The target is a DNA-binding transcriptional regulator of the XRE family from unclassified Prevotella; the sequence may be one domain of it.

Target sequence: MTDRDETRRRIGLRIAEIRAARKISQTQLAGLTGIKQGNISRIELGRYSVGLDTLETIARALGCTVDFVEAGE

Starting binder, a nanobody, numbered sequentially along the chain shown: QVQLQESGGGLVQAGGSLRLSCAASGRTSGIFWIGWFRQAPGKEREFVATVFVDDGKLVYADFVKGRFTLSRDNAKNMVYLQMNSLKPEDTAVYYCGALAPRDSSSPSGFPDYWGQGTQVTVSS

Co-folded model of the target and the binder:
């Protein structure tokens, strides 16, 4: 099963993928969210565990919502 | 989709003011955020200011430091950037940009919505 480090890396990678697909730089995302660019980088690399409010702030800047995915999907 | 058209750029002396306008048309009801970015020659397009449509929250880049004010006229689908105390380093092409929901028929993911840009030149 997924340990906490693996989940953090997977979510961070997903953020980076969506951001890049929209051609938003890390610096631009930092501006849109009010999060320092260095922390955006750490989040995307899975080096930083974020609370739900921070994750929702990033999600809304990327036009996403935060939800649960049932296992087996 | 969404179309964006900027206006209001021009040449201004340092310390002066300009007001940029962005007219949004098309499928505007789905916009997540709309705002301003700028690009100086040889640099990446950088964030200036945006408004999140759902709650009206305004976010500004640090370099703005209260010099620019973003406002929105929902009835006219207009977004304005009032730029005061302009400096030569504010010289750039200013772009209106918006993020809108993915069109489920789009084959490549989320579309980028950018205007054509309006030149702002601040002379010393």
């Amino acid at each position: 099963m997924t340990d906490r480090d693996e989940t953090r890396r997977r979510i961070g990678l997903r953020i980076a993928e969506i951001r890049a697909a929209r051609k938003i730089s890390q610096t631009q995302l930092a501006g849109l969210t009010g999060i320092k660019q260095g922390n955006i980088s750490r989040i995307e690399l899975g080096r930083y565990s974020v609370g739900l409010d921070t994750l929702e702030t990033i999600a809304r800047a990327l036009g996403c919502t935060v939800d649960f995915v049932e296992a087996g999907e | 989709q969404v179309q964006l058209q900027e206006s209001g750029g021009g040449l201004v002396q340092a310390g002066g003011s300009l007001r940029l306008s962005c007219a949004a048309s098309g499928r505007t009801s789905g916009i997540f955020w709309i705002g301003w970015f700028r690009q100086a020659p040889g640099k990446e397009r950088e964030f200036v200011a945006t408004v999140f449509v759902d709650d009206g929250k305004l976010v500004y880049a640090d370099f703005v430091k209260g010099r620019f004010t973003l406002s929105r006229d929902n009835a006219k689908n207009m977004v304005y950037l009032q730029m005061n105390s302009l400096k030569p380093e504010d010289t750039a092409v200013y772009y209106c940009g918006a993020l809108a929901p993915r069109d489920s028929s789009s084959p490549s993911g989320f579309p980028d919505y950018w205007g054509q840009g309006t030149q702002v030149t601040v002379s010393s």

The structures and binding effects reported here, however plausible, are all computed predictions; none has been measured.

## Step 1: Thr50Asp

The first baseline is the starting binder. Its Thr50, in CDR2, packs against Leu32, a helical residue of the target. The mutation Thr50Asp replaces this small, uncharged side chain with an acidic one.

With Thr50Asp, the association of the binder with the target is predicted to deteriorate, and by a large margin. The baseline is unchanged. The model gives no reliable placement for this variant, so its new contacts cannot be read. A likely reason is that a charged group sits poorly against the greasy side chain of Leu32.

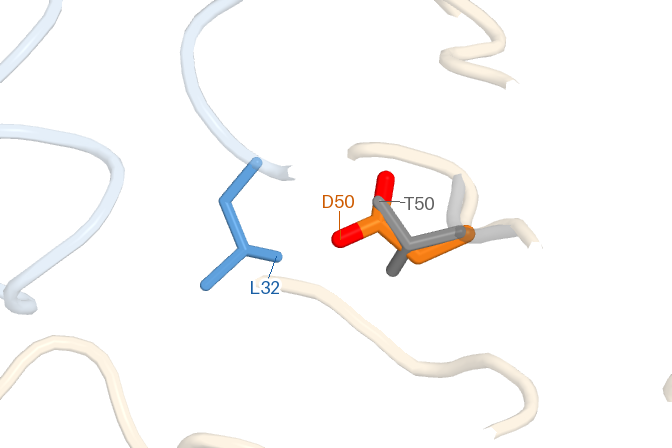
Close-up of Thr50Asp, laid onto the earlier design's pose, with the old side chain in gray, the new one in orange and target residue Leu32 in blue. Only one of the repeated predictions is pictured each time, with dashes for its possible hydrogen bonds; the text counts only contacts that most of the models share.

## Step 2: Phe32Leu and Asp54Ser

Two mutations enter together. In the baseline, Phe32 of CDR1 packs on the target's Gly63, in a loop, while Asp54 of CDR2 forms a salt bridge with the target's Arg60, in a helix. Phe32Leu removes an aromatic ring; Asp54Ser removes a negative charge.

What this double variant does to binding, relative to the baseline, is reduce it, according to the prediction. Neither mutation is kept. The modelled complex is too uncertain to show what Leu32 or Ser54 of the binder touches. Losing the charge that pairs with Arg60 may contribute, but the two changes cannot be separated here.

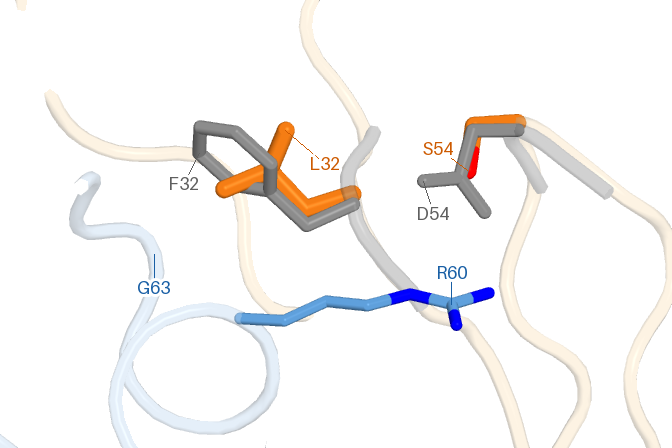
Close-up of Phe32Leu and Asp54Ser, with target residues Arg60 and Gly63.

## Step 3: Phe52Asn and Asp54Ser

Asp54Ser appears again, now beside Phe52Asn. Phe52, also in CDR2, packs on Arg60 and Ala61 of the target, next to the salt bridge that Asp54 makes with Arg60. The pair of mutations swaps an aromatic side chain for a polar amide and an acid for a neutral hydroxyl.

With Phe52Asn and Asp54Ser, predicted binding weakens greatly, and the baseline stays as it was. Again no dependable arrangement emerges for the new side chains. The variant gives up both a broad nonpolar surface and a charge suited to Arg60, which plausibly hurts, though the share of each mutation remains unknown.

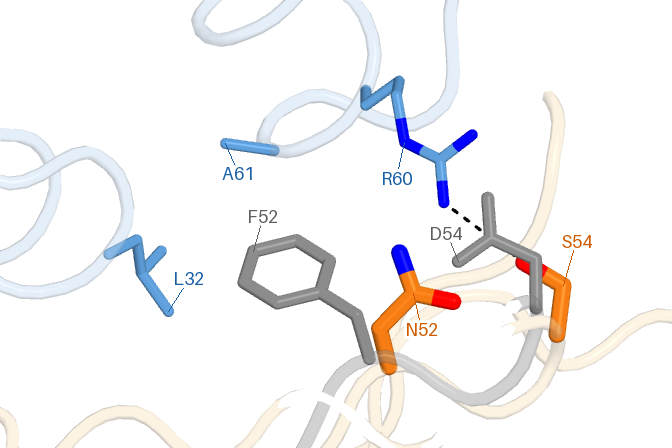
Close-up of Phe52Asn and Asp54Ser, with target residues Leu32, Arg60 and Ala61.

## Step 4: Thr50Ile

This step returns to position 50, where the baseline still has Thr50 packing on the target's Leu32. Thr50Ile exchanges the hydroxyl-bearing side chain for a larger, fully hydrocarbon one.

Scored against the baseline, the Thr50Ile variant is judged better in predicted binding. It becomes the new baseline. Ile50 packs on the same Leu32, so the list of contacts does not change. The gain probably reflects a better match between two nonpolar side chains, in keeping with the poor prediction for aspartate at this position.

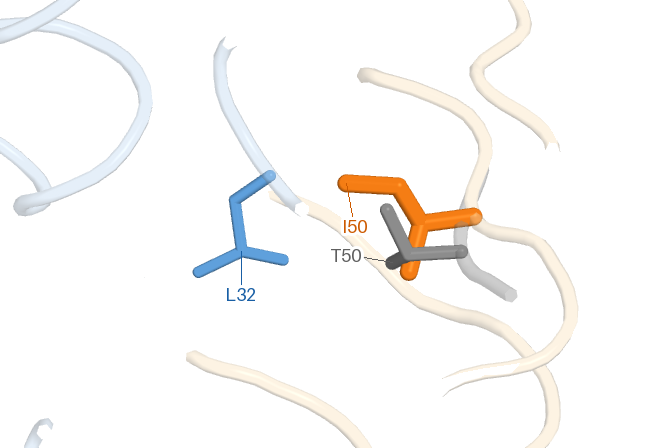
Close-up of Thr50Ile, with target residue Leu32.

## Step 5: Phe52Tyr

Phe52 of CDR2 packs on the target's Arg60 and Ala61. Phe52Tyr keeps the aromatic ring and adds a hydroxyl group.

If we introduce Phe52Tyr, what we should expect to see, on the model's account, is tighter binding. The mutation is carried forward beside Ile50. Tyr52 still packs on Arg60, and its side chain now hydrogen-bonds to the backbone of Ala61. Elsewhere, the binder's Phe110 gains contact with the target's Lys23, while Trp33 no longer packs on Ala61. The added hydrogen bond, made without giving up the ring, is the likeliest source of the improvement.

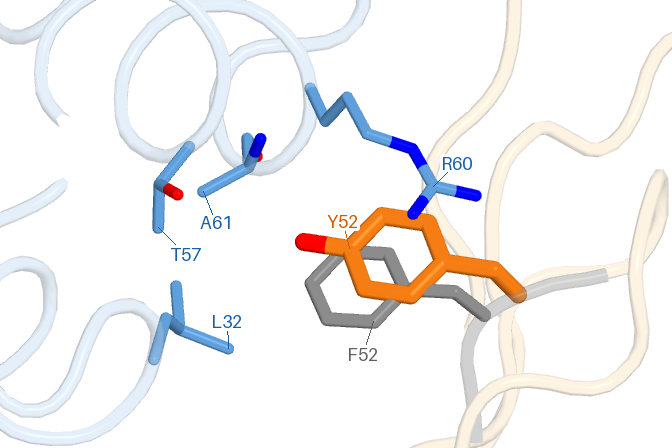
Close-up of Phe52Tyr, with target residues Leu32, Thr57, Arg60 and Ala61.

## Step 6: Trp33Leu

In the current baseline, Trp33 of CDR1 packs on the target's Leu32, and its side chain hydrogen-bonds to the backbone of Ala61. Trp33Leu puts a smaller, purely nonpolar side chain in its place.

With Trp33Leu, the association of the binder with the target is expected to deteriorate severely. Trp33 stays in the baseline. The variant's pose is not reliable enough to assign contacts to Leu33. Leucine could still offer a greasy surface, but it has no polar group to replace the hydrogen bond and much less bulk, which together may explain the loss.

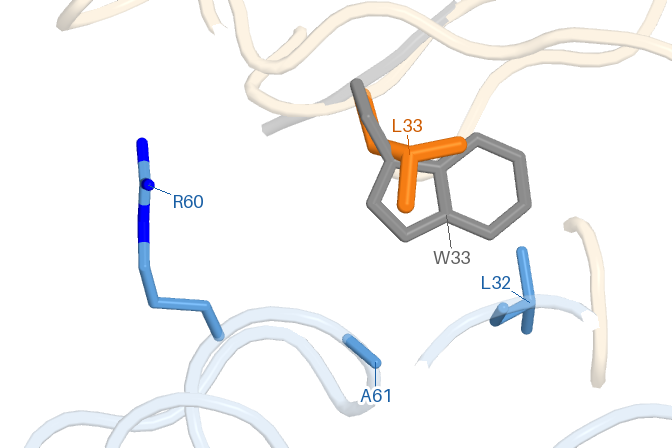
Close-up of Trp33Leu, laid onto the earlier design's pose, with target residues Leu32, Arg60 and Ala61.

## Step 7: Phe110Leu

Phe110, in CDR3, packs on four target residues in the baseline: Lys23, Ile24, Gln28 and Leu32. Phe110Leu trades the aromatic ring for a smaller aliphatic side chain.

What the Phe110Leu variant does to binding, relative to the baseline, is essentially nothing, by the model's estimate. The baseline keeps Phe110. Leu110 packs on Arg22 of the target instead. The binder's Phe37 picks up contact with Gln28, while its Arg102 loses contact with Arg22. Both versions of residue 110 are nonpolar, and the surroundings shift a little, which may be why the change is tolerated.

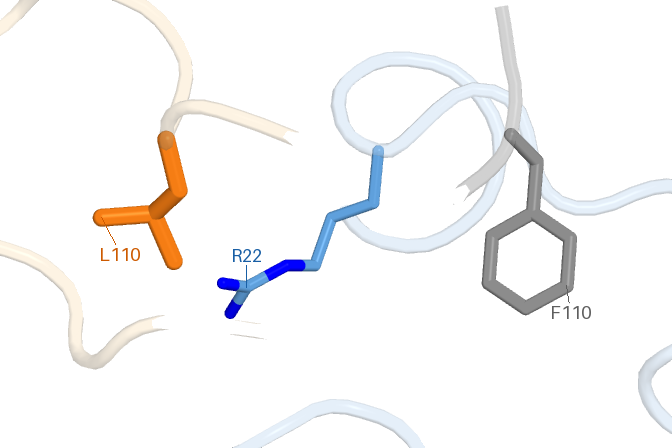
Close-up of Phe110Leu, with the old binder laid onto the new pose and target residue Arg22.

## Step 8: Asp55Gln

Asp55 of CDR2 forms a salt bridge with the target's Arg60, as its neighbor Asp54 does. Asp55Gln introduces a longer side chain that is polar but uncharged.

With Asp55Gln, binding is predicted to weaken by a wide margin, so Asp55 remains. Gln55 makes only marginal contact with Arg60. Trp33 regains contact with Ala61, and Tyr52 redirects its side-chain hydrogen bond from the backbone of Ala61 to that of Leu32. The binder's Lys57 also no longer sits close to Arg60. The simplest reading is that a neutral amide does not replace the negative charge facing Arg60.

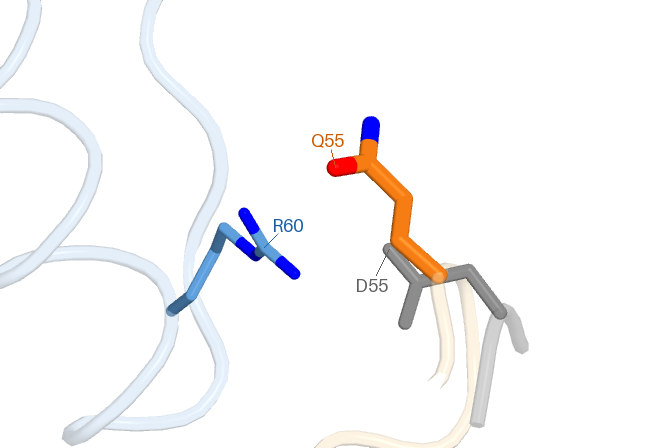
Close-up of Asp55Gln, with target residue Arg60.

## Step 9: Asp54Asn

Asp54 is now changed alone. It makes a salt bridge with the target's Arg60 in the baseline, and Asp54Asn removes its charge while nearly preserving its size.

Scored against the baseline, the Asp54Asn variant is judged worse in predicted binding, and Asp54 is retained. Asn54 still hydrogen-bonds to Arg60. Trp33 gains contact with Ala61, and Phe110 loses Lys23. Because shape and a polar contact survive, the missing negative charge is the probable cause. The earlier double variants with Ser54 are consistent with this but do not isolate it.

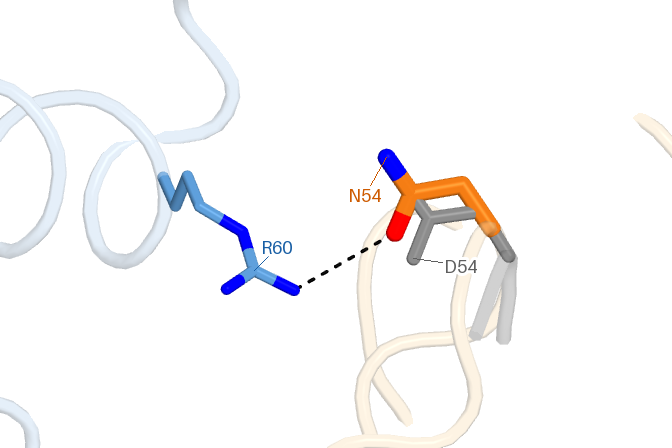
Close-up of Asp54Asn, with target residue Arg60.

## Step 10: Phe32Trp and Asp112Leu

Two mutations are combined. Phe32 of CDR1 packs on the target's Gly63, and Asp112 of CDR3 forms a salt bridge with its Arg22. Phe32Trp enlarges the aromatic side chain and adds a polar NH group; Asp112Leu replaces an acid with a nonpolar residue.

If we introduce Phe32Trp and Asp112Leu, what the model leads us to expect is much tighter binding. Both are carried forward. Trp32 keeps its packing on Gly63, and its side chain hydrogen-bonds to the backbone of Arg60. Leu112 only grazes Arg22, Lys23 and Ile24. Among the binder's other residues, Phe37 gains Gln28 and Glu44 gains a hydrogen bond to Ser25, whereas Ala100 and Arg102 lose their contacts with Arg22, and Phe110 loses Lys23. The new tryptophan hydrogen bond is a plausible contributor, but the credit cannot be divided between the mutations.

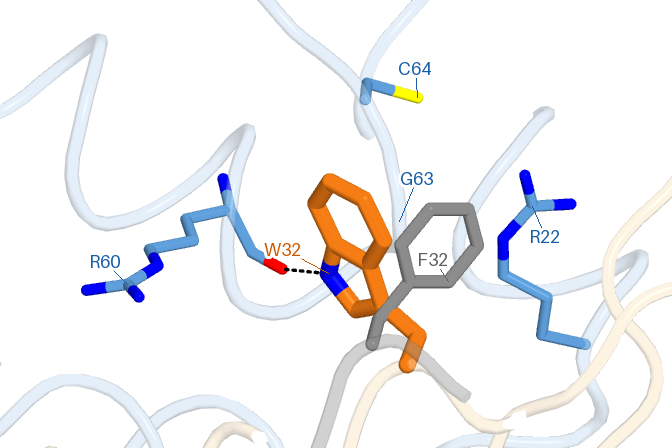
Close-up of Phe32Trp, with target residues Arg22, Arg60, Gly63 and Cys64.

## Step 11: Leu99Lys

Leu99, in CDR3, packs on the target's Arg22 and Leu62. Leu99Lys substitutes a long, positively charged side chain.

With Leu99Lys, the association of the binder with the target is predicted to deteriorate sharply. Leu99 stays. No trustworthy pose is available from which to read the contacts of Lys99. Placing a positive charge near Arg22 and beside nonpolar Leu62 is a reasonable explanation for the loss.

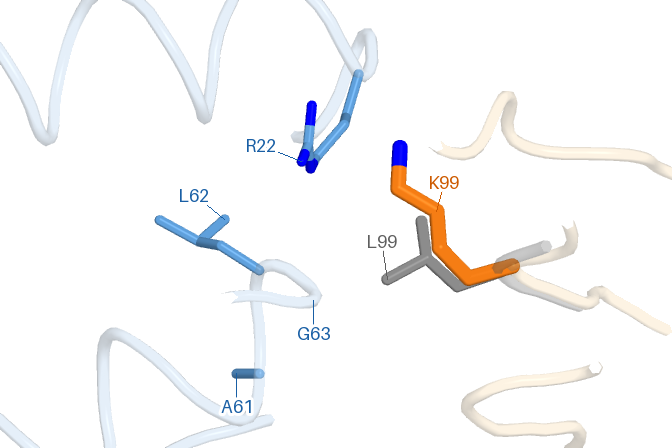
Close-up of Leu99Lys, laid onto the earlier design's pose, with target residues Arg22, Ala61, Leu62 and Gly63.

## Step 12: Leu112Glu

Leu112, now part of the baseline, lightly touches the target's Arg22, Lys23 and Ile24. Leu112Glu restores an acidic side chain at this CDR3 position, one carbon longer than the original aspartate.

What the Leu112Glu variant does to binding, relative to the baseline, is reduce it heavily, in the model's judgment. Leu112 is kept. Glu112 packs on Arg22 and Lys23, two positively charged residues that should suit an acid, so the contacts do not explain the result. It does show that nearby opposite charges are not enough to make an acid favorable here.

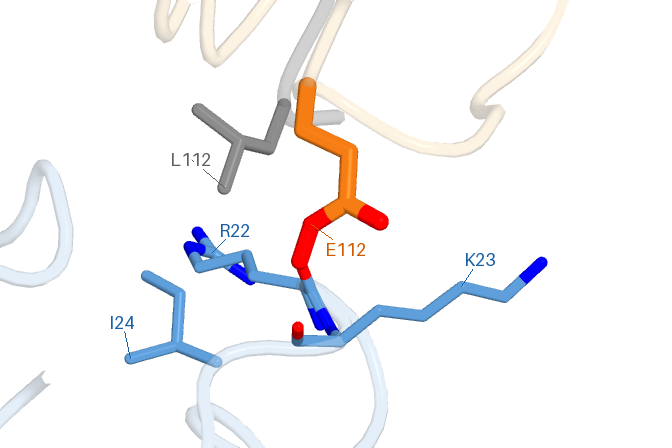
Close-up of Leu112Glu, with target residues Arg22, Lys23 and Ile24.

## Step 13: Tyr52Ile

Tyr52 packs on the target's Arg60 and hydrogen-bonds through its side chain to the backbone of Ala61. Tyr52Ile leaves a nonpolar side chain with neither ring nor hydroxyl.

With Tyr52Ile, predicted binding weakens markedly, and the baseline does not change. Ile52 still packs on Arg60, but the hydrogen bond to Ala61 is gone, and the binder's Lys57 is no longer close to Arg60. The loss of the polar contact, the aromatic ring or both probably accounts for the decline.

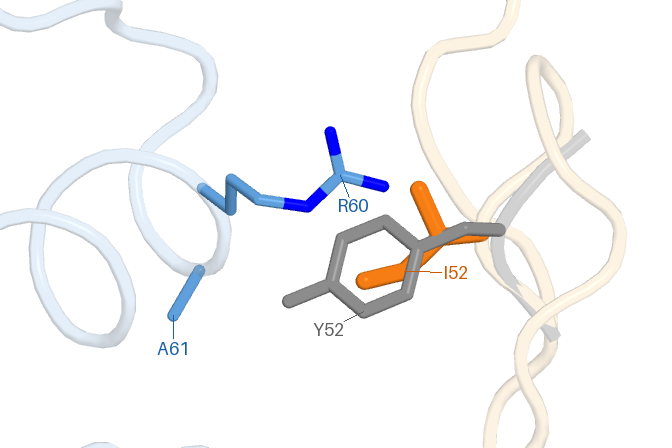
Close-up of Tyr52Ile, with target residues Arg60 and Ala61.

## Step 14: Gly109Val

Gly109 lies in CDR3 and has no steady contact with the target. Gly109Val adds a small, branched nonpolar side chain.

Scored against the baseline, the Gly109Val variant is judged equivalent in predicted binding. Gly109 remains in the baseline. Val109 makes no steady contact either, which fits the absence of a clear effect.

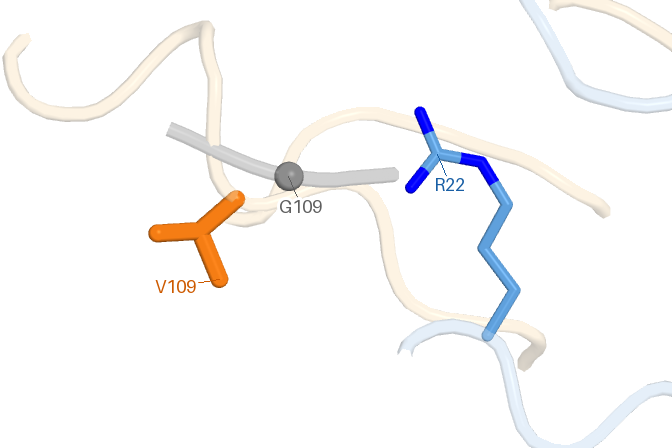
Close-up of Gly109Val, with target residue Arg22.

## Step 15: Leu99Phe

Position 99 is changed again. Leu99 packs on the target's Arg22 and Leu62, and Leu99Phe replaces it with a bulkier aromatic side chain.

If we introduce Leu99Phe, what the prediction points to is much looser binding, so Leu99 stays. Phe99 packs on Arg22 and Leu62 and adds Gly63. The contact list therefore does not explain the loss; the larger ring may simply fit less well in this space.

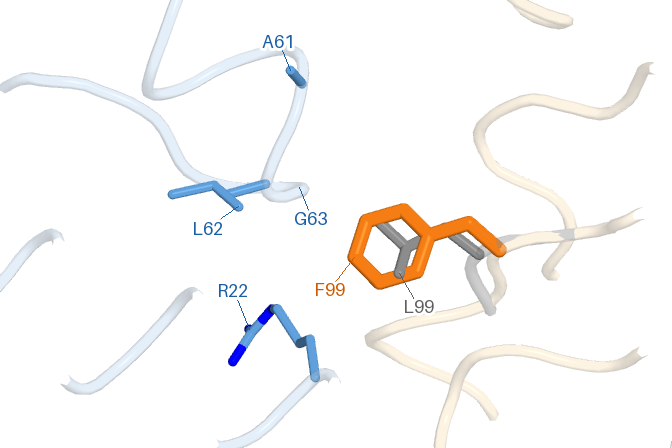
Close-up of Leu99Phe, with target residues Arg22, Ala61, Leu62 and Gly63.

## Step 16: Tyr52Ser and Gly109Arg

This step pairs two CDR2 and CDR3 mutations. Tyr52 packs on the target's Arg60 and hydrogen-bonds to the backbone of Ala61, while Gly109 has no steady target contact. Tyr52Ser cuts the side chain down to a small hydroxyl; Gly109Arg adds a long, positively charged one.

With Tyr52Ser and Gly109Arg, the association of the binder with the target is expected to deteriorate strongly. Neither mutation is adopted. Ser52 hardly reaches Arg60 and lacks the bond to Ala61, Arg109 finds no steady contact, and Lys57 is no longer near Arg60. The loss of tyrosine's contacts is a likely factor, but a contribution from Arg109 cannot be excluded.

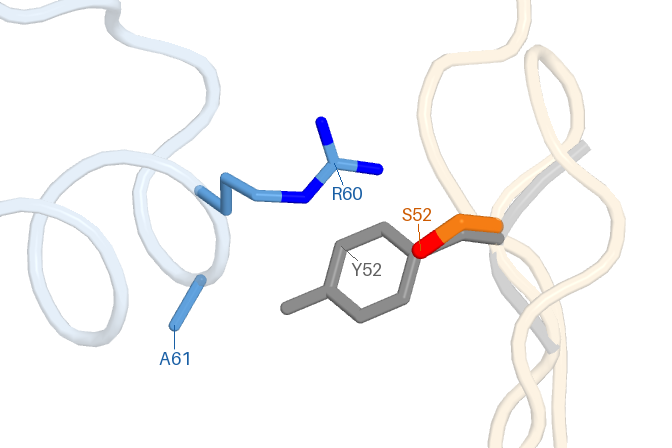
Close-up of Tyr52Ser, with target residues Arg60 and Ala61.

## The best design

The best design carries Phe32Trp, Thr50Ile, Phe52Tyr and Asp112Leu, and is predicted to bind far better than the starting binder.

Best binder sequence: QVQLQESGGGLVQAGGSLRLSCAASGRTSGIWWIGWFRQAPGKEREFVAIVYVDDGKLVYADFVKGRFTLSRDNAKNMVYLQMNSLKPEDTAVYYCGALAPRDSSSPSGFPLYWGQGTQVTVSS

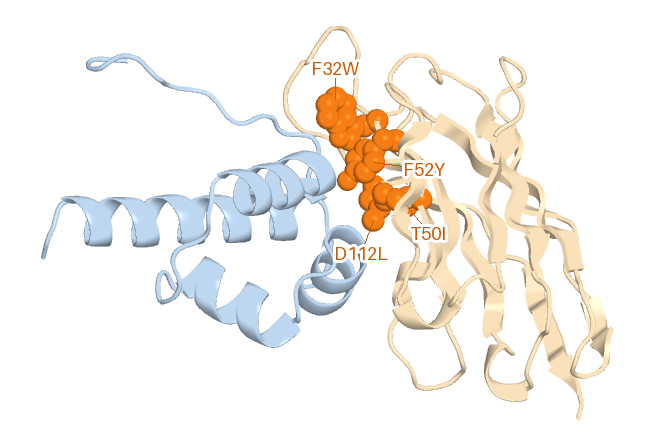
The whole final complex, with the target in pale blue, the binder in pale orange and the side chains that differ from the start as orange spheres.

## What this target wants from a binder

The predictions favor a binder that meets the target's Leu32 with nonpolar bulk and its Arg60 with negative charge. At position 50, isoleucine is preferred to threonine, and aspartate should be avoided. At 33, tryptophan combines packing on Leu32 with a hydrogen bond to the backbone of Ala61; leucine is a poor substitute.

Position 52 favors tyrosine, which offers both a ring and a hydrogen bond. Phenylalanine is predicted to be weaker and isoleucine much weaker; the asparagine and serine variants also do badly, though each came with a second mutation. Aspartate is favored at both 54 and 55, since neutral amides are predicted to cost binding even when, as at 54, a hydrogen bond to Arg60 remains.

In CDR3, position 99 favors leucine: both a positive charge and a larger ring are predicted to be harmful. Position 112 favors leucine over glutamate, despite the target's basic residues nearby. Tryptophan at 32 looks promising, but its benefit has not been separated from that of Leu112. Positions 109 and 110 are more forgiving, with valine for glycine and leucine for phenylalanine making little predicted difference; arginine at 109 remains unresolved.